The target was a DUF4406 domain-containing protein from Megasphaera.

Target sequence: MKKKRLFYVSHPYGGNPENEKAVQDIIDEMSGRKLRPNSFIFMPFGDDSKFVSPIHILGSLYDAIPYIDGLDLCLSLLRRCDGIILCGDWQHSRGCMAEYGYAKASGIPVFFFPREA

Starting binder sequence: SKYLDRPKGNIRIIFIYPEPSADLFNEFFKLIRKAKKGKATDKEIDEFVAIFPPVLQPLVEAIILGEELSPAEAKLFKKEMWKFLQQ

Computed backbone of the complex, before any changes:
Amino acid sequence: MKKKRLFYVSHPYGGNPENEKAVQDIIDEMSGRKLRPNSFIFMPFGDDSKFVSPIHILGSLYDAIPYIDGLDLCLSLLRRCDGIILCGDWQHSRGCMAEYGYAKASGIPVFFFPREA
Amino acid sequence: SKYLDRPKGNIRIIFIYPEPSADLFNEFFKLIRKAKKGKATDKEIDEFVAIFPPVLQPLVEAIILGEELSPAEAKLFKKEMWKFLQQ
């Protein structure tokens, strides 16, 4: 049975436009909008799943509010999601590590988007 | 080698996988990369494929070798792999 589900896309940002583009590319691929030729993708999600990135929500606010307030907003969004998808070099990102820790502590399922195979 | 005549793959493979399955998928990726370089042995492939239920075995094998799955095979892989990961 398909369910409408919402997944939190966790990716390093640091105010870097290249990270913004990387996140958009990941979301496009998972949504089926921008598959490269000769690609096979496996996702344990329903076809009507939706993906949200705090980078795209905070973009204009990132430098306008204290870091901890931005993180609070991101965690509020995360707790409303059905899972977190950790992307990019997330282990070296303070924000991603905080989101990962929150997900583990709160029982939100954790998924990985591999950097490359 | 029983895999010698099968096409070497150049398919870009993306697995989004749950954390509890990370060790399995890390091994899967390592073997895919090794097979792309022509370095995977029959034994390595056979041993990894044997981990999976019979319905998944030919699909996992095809993916390691970089062969395309038909739309029906891809749908079957998604369904049966998710079932397998839920055990």
């Amino acid at each position: 049975m398909k369910k409408k589900r919402l997944f939190y896309v966790s990716h390093p940002y640091g105010g870097n436009p290249e990270n913004e583009k990387a996140v958009q590319d990941i979301i496009d691929e998972m949504s089926g909008r921008k598959l490269r030729p000769n690609s096979f993708i496996f996702m344990p999600f329903g076809d009507d799943s939706k993906f949200v990135s705090p980078i795209h929500i905070l973009g204009s606010l990132y430098d306008a509010i204290p870091y901890i307030d931005g993180l609070d907003l991101c965690l509020s969004l995360l707790r409303r999601c059905d899972g977190i998808i950790l992307c990019g070099d997330w282990q070296h990102s303070r924000g991603c590590m905080a989101e990962y820790g929150y997900a583990k502590a709160s029982g939100i399922p954790v998924f990985f988007f591999p950097r490359e195979a | 080698s029983k895999y010698l005549d099968r096409p070497k793959g150049n398919i870009r493979i993306i697995f989004i996988y749950p954390e509890p399955s990370a060790d399995l998928f890390n091994e899967f990726f390592k073997l895919i990369r090794k097979a792309k370089k022509g370095k995977a042995t029959d034994k390595e492939i056979d041993e990894f494929v044997a981990i999976f239920p019979p319905v998944l075995q030919p699909l996992v094998e095809a993916i390691i070798l970089g062969e395309e799955l038909s739309p029906a095979e891809a749908k079957l892989f998604k369904k049966e792999m998710w079932k397998f990961l839920q055990q």

All structures and binding effects described here were predicted by computation, and none was measured.

The first round introduced Pro18Ile and Ala22Phe into the starting binder, the initial baseline. Pro18, in a loop, lay against the target's Phe111, and Ala22, in the first helix, against the target's Phe112. The predicted effect was strongly negative. No reliable bound arrangement emerged, so there were no new contacts to interpret. Losing proline's rigidity or crowding a small site with an aromatic ring could each have been responsible.

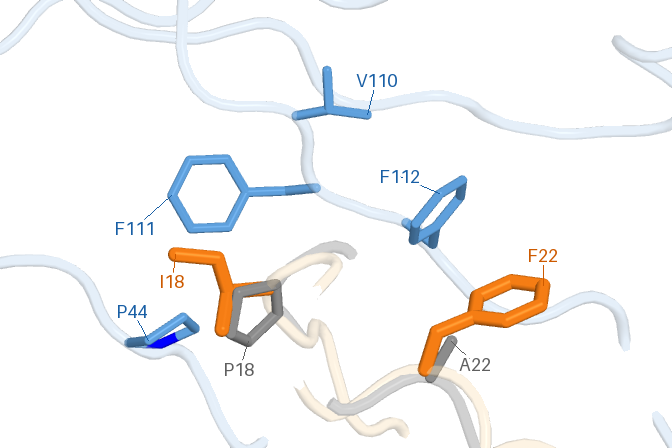
Pro18Ile and Ala22Phe near the target's Phe111 and Phe112, with old side chains in gray, new ones in orange and target residues in blue. Dashes in these pictures mark polar contacts in a single prediction; the text goes by what most predictions agree on, which may be fewer bonds.

The second round paired Ile16Tyr with Leu85Tyr. The binder's Ile16, just beyond its first strand, formed a backbone hydrogen bond with the target's Phe42 and nestled among Met30, Ile41, Met43, Pro44, Phe45 and Phe113. The binder's Leu85, in the fourth helix, touched Phe42. The modelled interaction became much weaker. Tyr16 reached other target residues, including Phe51 and Phe111, but lost the backbone bond, while Tyr85 made no lasting contact. A large ring at position 16 may have pushed the two backbones apart.

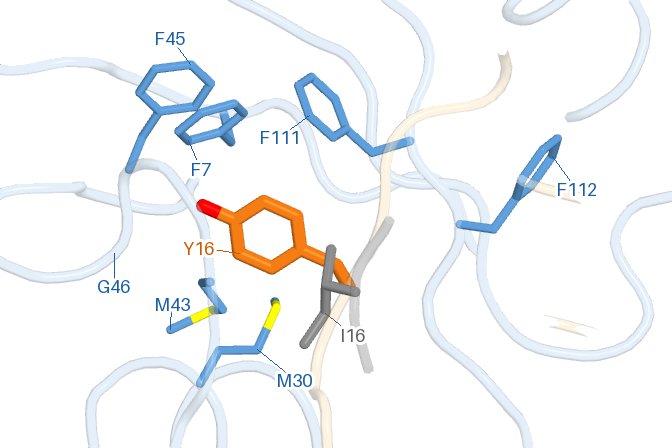
Ile16Tyr among the target's Met30, Met43, Phe45 and Phe111.

Next came Ile14Ala and Phe25Tyr. Ile14, in the binder's first strand, paired its backbone with the target's Phe40 and Phe42 and laid its side chain on Ile41 and Phe113. Phe25, in the first helix, also met Phe42. The variant was a poorer predicted binder. Ala14 kept the backbone bonds but no longer reached Ile41, and Tyr25 lost its hold on Phe42. Several other binder residues also left Phe40, so thinner hydrophobic packing was a plausible cause.

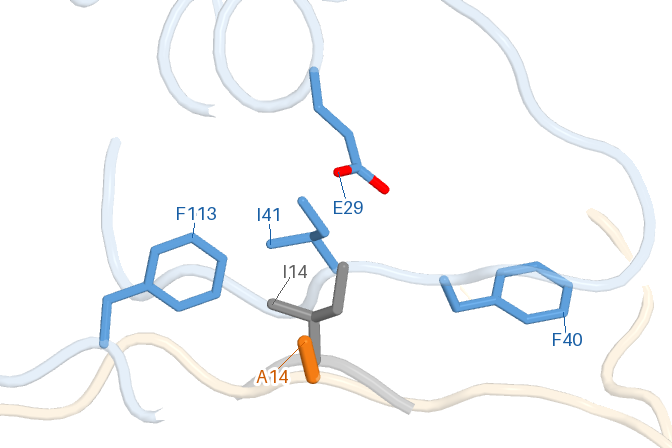
Ile14Ala beside the target's Phe40, Ile41 and Phe113.

The fourth round combined Ile16Val, which shortened the side chain lying among the target's Met30, Ile41 and Met43, with Phe29Arg, which replaced a first-helix ring resting on the target's Pro114 and Ala117. The modelled interface improved, and both mutations entered the baseline. Val16 gave up Met30 and Ile41 but retained its other contacts, including the backbone bond. Arg29 stayed on Pro114 and donated a hydrogen bond to the backbone of the target's Arg115. A flexible, polar side chain may have suited this terminal loop better than a ring, although the pairing left the credit uncertain.

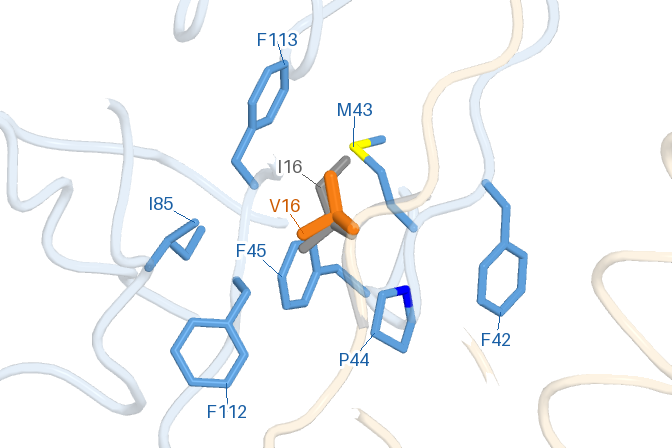
Ile16Val with the target's Phe42, Met43, Pro44, Phe45 and Phe113.

Pro18Leu and Arg29Trp followed. In the new baseline, the binder's Pro18 touched the target's Pro44 and Phe111, while Arg29 held Pro114 and the Arg115 backbone. This pair was predicted to weaken binding greatly. Leu18 kept only Phe111, and Trp29 only Pro114. The missing contacts seemed modest for so large a decline, and a loop deprived of its stiffening proline, or the bulk of tryptophan, may have contributed.

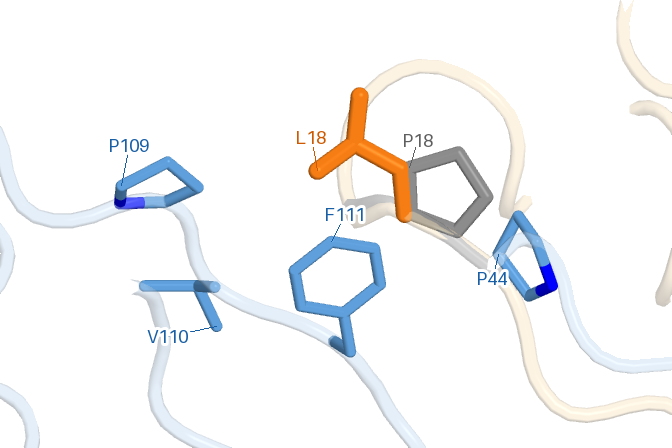
Pro18Leu near the target's Pro44, Val110 and Phe111.

The sixth round tested Glu19Ile and Ala74Ile. The binder's loop residue Glu19 formed a salt bridge with the target's Lys104, a hydrogen bond with Tyr100 and a backbone bond with Val110, and also touched Phe112. Ala74, in the fourth helix, sat against the target's Phe40. The modelled interface deteriorated sharply, and the binder could not be placed with confidence. Isoleucine could not have supplied the polar side-chain bonds of glutamate, a likely cost, though its branched shape might also have fitted badly at position 74.

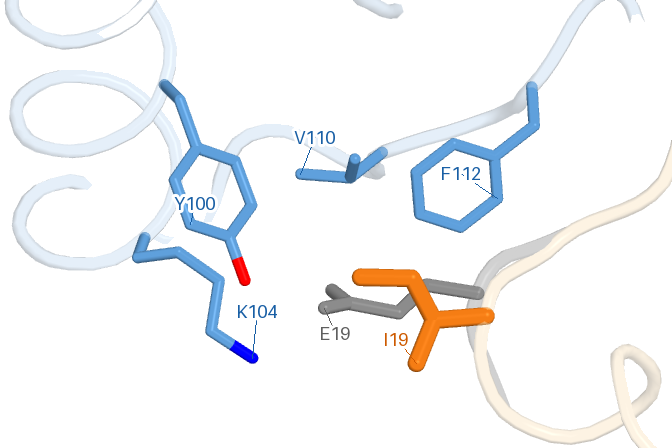
Glu19Ile facing the target's Tyr100, Lys104, Val110 and Phe112.

Tyr17Phe was then tried with Arg29Leu. The binder's Tyr17, in the loop after the first strand, bonded through its backbone to the target's Phe112 and packed against that residue and Pro114. Arg29 contacted Pro114 and the Arg115 backbone. Predicted binding was essentially unchanged, and the baseline was retained. Phe17 reproduced the tyrosine's contacts, suggesting that the hydroxyl was dispensable. Leu29 kept Pro114 without the hydrogen bond, so that bond did not appear essential either.

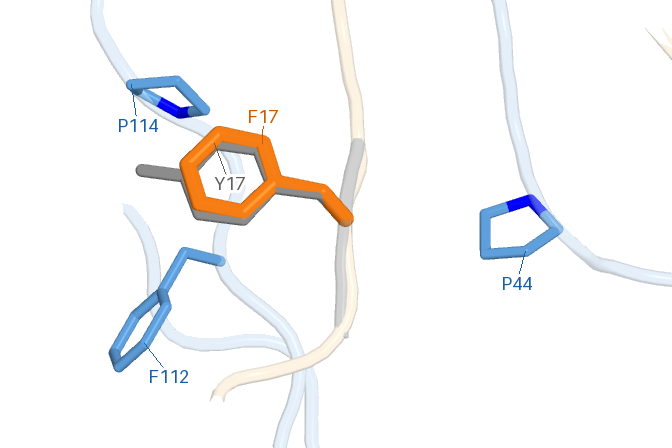
Tyr17Phe alongside the target's Phe112 and Pro114.

The eighth round brought together Pro7Val, at a binder loop position without stable target contact, and Val16Ile, which restored the original residue beside the target's Met43, Pro44, Phe45 and Phe113. The predicted effect was about neutral, leaving the baseline in place. Val7 made no steady contact either, and Ile16 regained Met30 while keeping the backbone bond to Phe42. Both branched residues apparently fitted, which hinted that the fourth round's gain owed more to replacing the binder's Phe29.

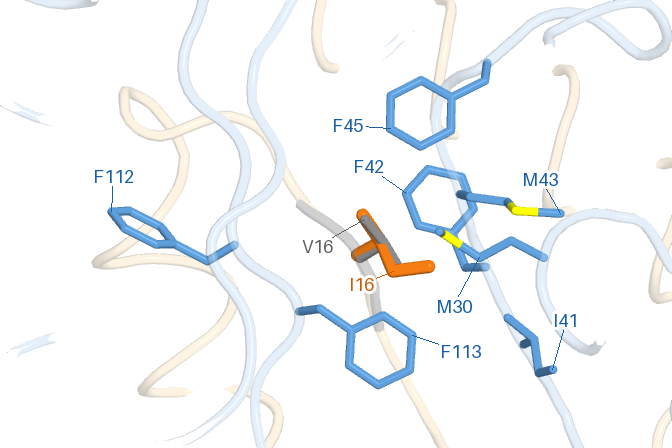
Val16Ile among the target's Met30, Phe42, Met43, Phe45 and Phe113.

In the ninth round the mutations were Phe15Leu and Ala74Lys. Phe15, in the binder's first strand, packed against the target's Phe42, and Ala74 against Phe40. The modelled interaction grew stronger, and both were carried forward. Leu15 only grazed Phe42, Phe112 and Pro114, while Lys74 maintained the contact with Phe40. The contacts did not explain the gain. Leucine may have relieved crowding, or lysine may have covered the ring with its hydrocarbon stem while keeping its charge in water.

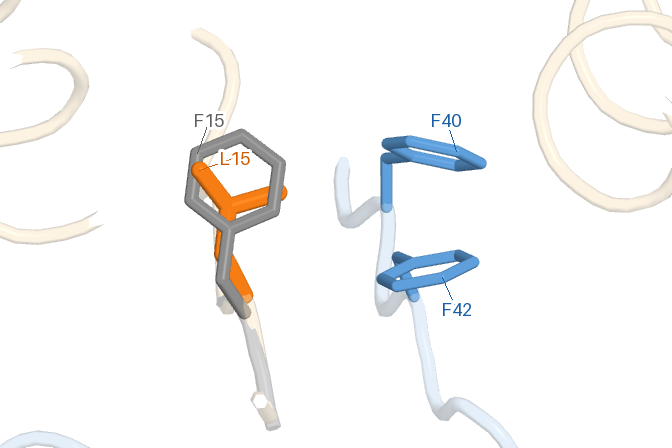
Phe15Leu next to the target's Phe40 and Phe42.

The tenth round made Asn10Pro and Trp82Val. Asn10, in the loop preceding the binder's strand, only brushed the target's Asn38, and Trp82, in the fourth helix, leaned on the target's Pro44. The result was a better predicted binder and became the baseline. Pro10 lay along Asn38, Ser39 and Phe40, and the neighbouring Ile11 gained a backbone bond to Asn38. Val82 touched Phe42 as well as Pro44, and the binder's Lys78 gained a hydrogen bond to the Phe45 backbone. Proline may have ordered the approach to the strand, and the smaller valine may have let the helix settle, but their contributions were not separated.

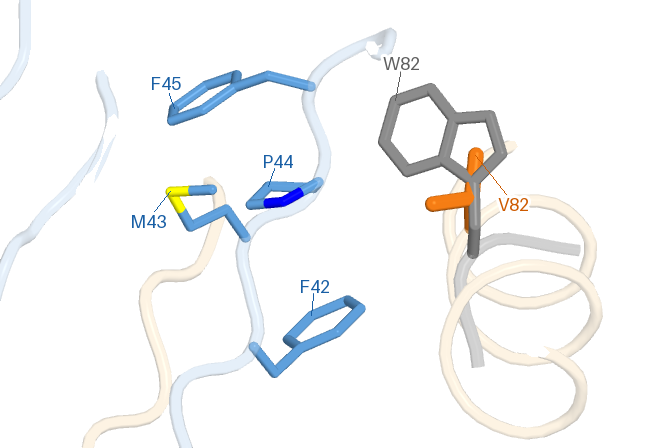
Trp82Val beside the target's Phe42, Pro44 and Phe45.

Arg12Lys and Glu19Ser were examined next. Arg12, in the binder's strand, formed a salt bridge with the target's Glu29, a hydrogen bond with Ser39 and backbone bonds with Asn38 and Phe40, despite lying near the like-charged Arg36. Glu19 engaged the target's Tyr100 and Lys104. The modelled interaction became far weaker. Both new residues kept their backbone bonds, but Lys12 lost Glu29 and Ser39 while remaining close to Arg36, and Ser19 reached neither Tyr100 nor Lys104. Removing salt bridges at both ends of this stretch probably accounted for the size of the decline.

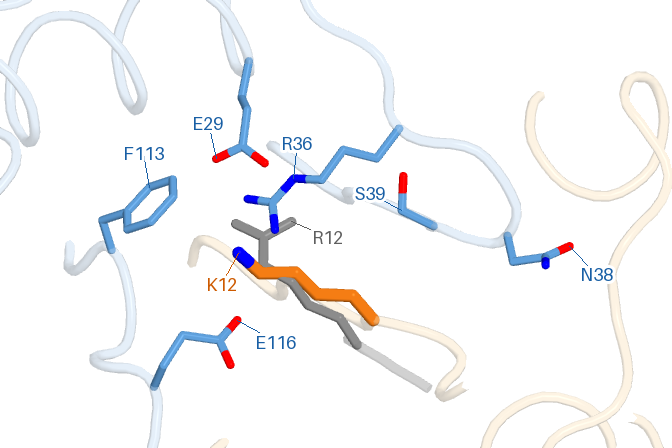
Arg12Lys near the target's Glu29, Arg36, Ser39 and Glu116.

The twelfth round joined Val16Phe to Phe77Ile. The binder's Val16 was backbone-bonded to the target's Phe42 and tucked against Met43, Pro44, Phe45 and Phe113, while Phe77, in the fourth helix, spanned Phe40 and Phe42. The predicted effect was markedly negative. Like tyrosine before it, Phe16 reached Met30, Ile85 and Phe111 of the target and forfeited the backbone bond. Ile77 retained only Phe40. The repeated pattern suggested that an aromatic ring at position 16 was incompatible with close backbone pairing.

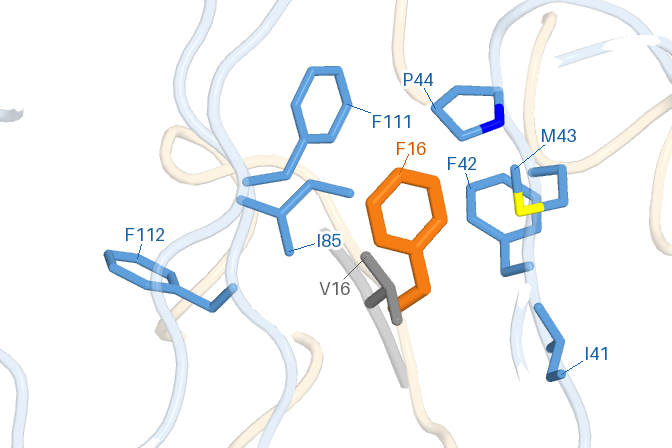
Val16Phe among the target's Phe42, Met43, Pro44, Ile85 and Phe111.

Pro18Ala and Arg29Glu altered the binder residues that met the target's Phe111 and its Pro114 and Arg115, respectively. Together they were predicted to weaken binding. Ala18 still touched Phe111, but the new glutamate made only glancing contact with Pro114, and the binder's Pro10 came away from the target. An acidic side chain may have been unwelcome near the target's Glu116. Because this alanine preserved the Phe111 contact, as leucine had, any special value of Pro18 probably lay in shaping the loop.

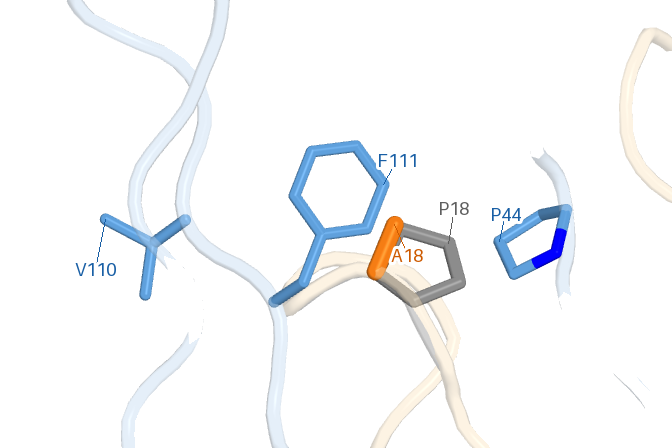
Pro18Ala close to the target's Pro44, Val110 and Phe111.

The fourteenth round tested Ile14Thr and Lys78Glu. The binder's Ile14 now packed against the target's Ile41, Phe113 and Glu116. Lys78, in the fourth helix, formed a salt bridge with the target's Asp47 and a hydrogen bond to the Phe45 backbone. The modelled interface deteriorated. Thr14 kept its backbone bonds and hydrophobic neighbours but lost Glu116, whereas Glu78 lost both polar interactions, and Pro10 again disengaged. Reversing the charge opposite Asp47 was a likely cause, though threonine's polarity could have added to it.

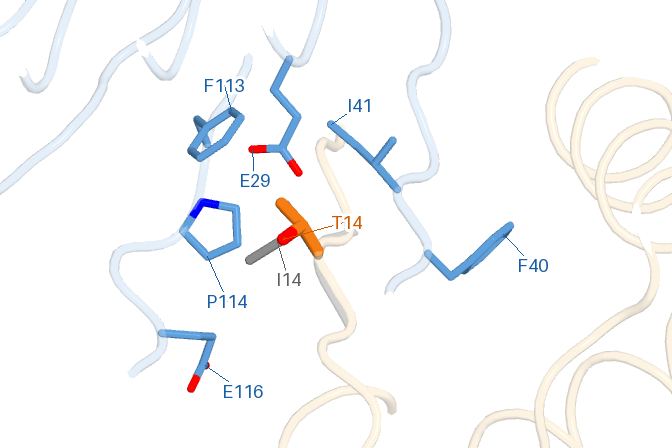
Ile14Thr beside the target's Ile41, Phe113 and Glu116.

Arg12Leu was then combined with Leu15Phe. In the binder's strand, Arg12 bonded to the target's Glu29 and Ser39, while Leu15 lightly touched Phe40, Phe42, Phe112 and Pro114. This design was a poorer predicted binder than the baseline. Leu12 preserved the backbone pairing and escaped the like-charge encounter with Arg36, but lost the salt bridge and the Ser39 hydrogen bond. Phe15 packed on Phe42 again, and Pro10 lost its contacts. Arginine's polar bonds seemed to outweigh any repulsion, although the returning phenylalanine may have shared the blame.

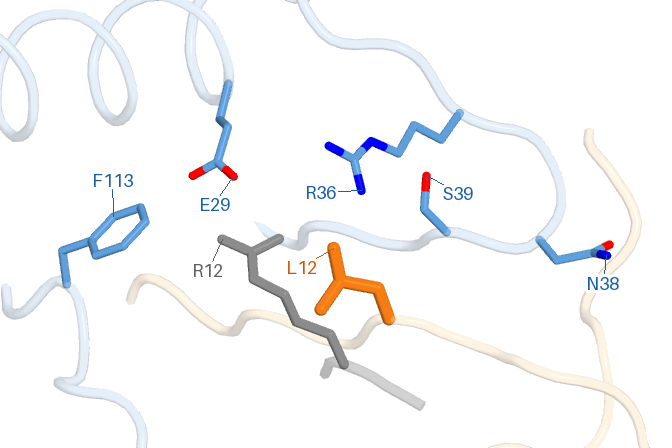
Arg12Leu with the target's Glu29, Arg36 and Ser39.

The sixteenth round paired Arg12Lys, again at the position bonded to the target's Glu29 and Ser39, with Lys36Tyr, at a residue in the binder's first helix that skimmed the target's Ala117. The modelled interaction weakened. This time Lys12 kept the salt bridge, but the Ser39 hydrogen bond and the Pro10 contacts disappeared, and Tyr36 found no stable partner. Positive charge alone appeared insufficient at position 12, perhaps because arginine's broad guanidinium group could serve several partners at once.

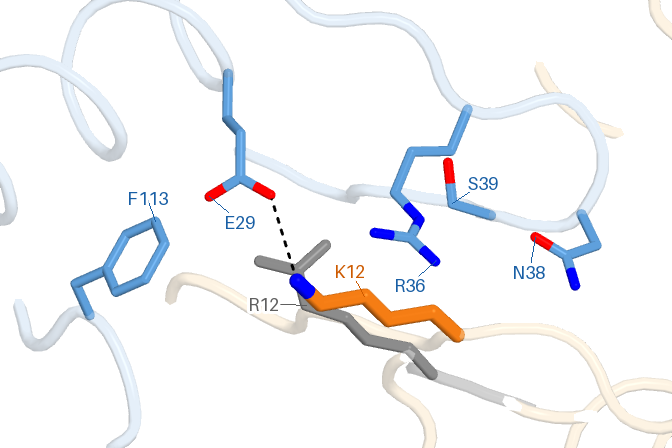
Arg12Lys among the target's Glu29, Arg36, Asn38 and Ser39.

The seventeenth round introduced Ile14Leu and Glu19Ala. The binder's Ile14 rested on the target's Ile41, Phe113 and Glu116, and Glu19 bonded to Tyr100 and Lys104. The predicted effect was negative. Leu14 kept its backbone bonds and exchanged Glu116 for Pro114, while Ala19 retained Val110 and Phe112 but lost Tyr100 and Lys104. The binder's Arg29 also released the Arg115 backbone. The missing carboxylate was a likely cause, consistent with the other replacements of Glu19, though leucine may also have fitted the strand less well.

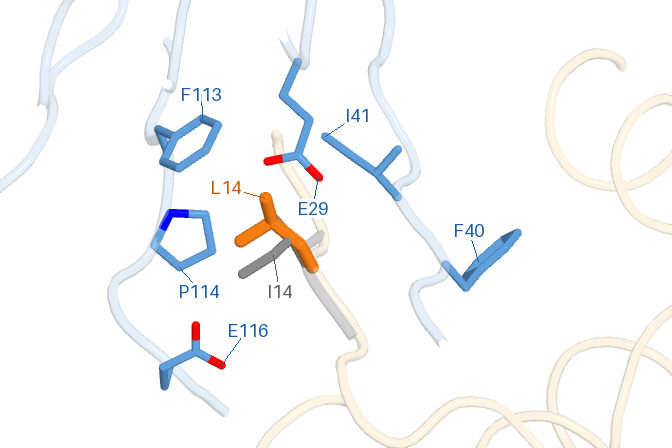
Ile14Leu near the target's Ile41, Phe113, Pro114 and Glu116.

The best design overall was the baseline set in the tenth round, carrying Asn10Pro, Phe15Leu, Ile16Val, Phe29Arg, Ala74Lys and Trp82Val. It was a far better predicted binder than the starting sequence, and its interface was modelled with confidence.

Final binder sequence: SKYLDRPKGPIRIILVYPEPSADLFNEFRKLIRKAKKGKATDKEIDEFVAIFPPVLQPLVEAIILGEELSPAEKKLFKKEMVKFLQQ

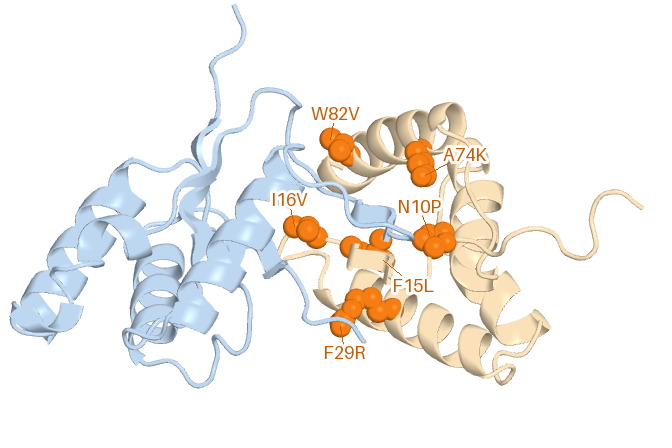
The whole final complex, with the target in pale blue, the binder in pale orange and side chains that differ from the start as orange spheres.

Because mutations were tested in pairs, preferences at single positions remained inferences. The predictions favored a binder whose residues 11 to 19 paired through the backbone with the target's Asn38, Phe40, Phe42, Val110 and Phe112. Along that stretch they favored isoleucine at 14, valine or isoleucine at 16, tyrosine or phenylalanine at 17 and proline at 18. Arg12, facing the target's Glu29 and Ser39, and Glu19, facing Tyr100 and Lys104, supplied polar anchors, as did Lys78 opposite Asp47. The target's Phe40 and Phe42 were covered by the binder's Phe25, Ile63, Leu69, Phe77, Met81 and Leu85. Pro10 with Val82, and Leu15 with Lys74, were favored as pairs, and arginine or leucine suited position 29 beside the target's Pro114. The predictions argued against aromatic rings at 16, replacement of Pro18, Arg12 or Glu19, acidic residues at 29 or 78, and added bulk that came at the expense of backbone pairing.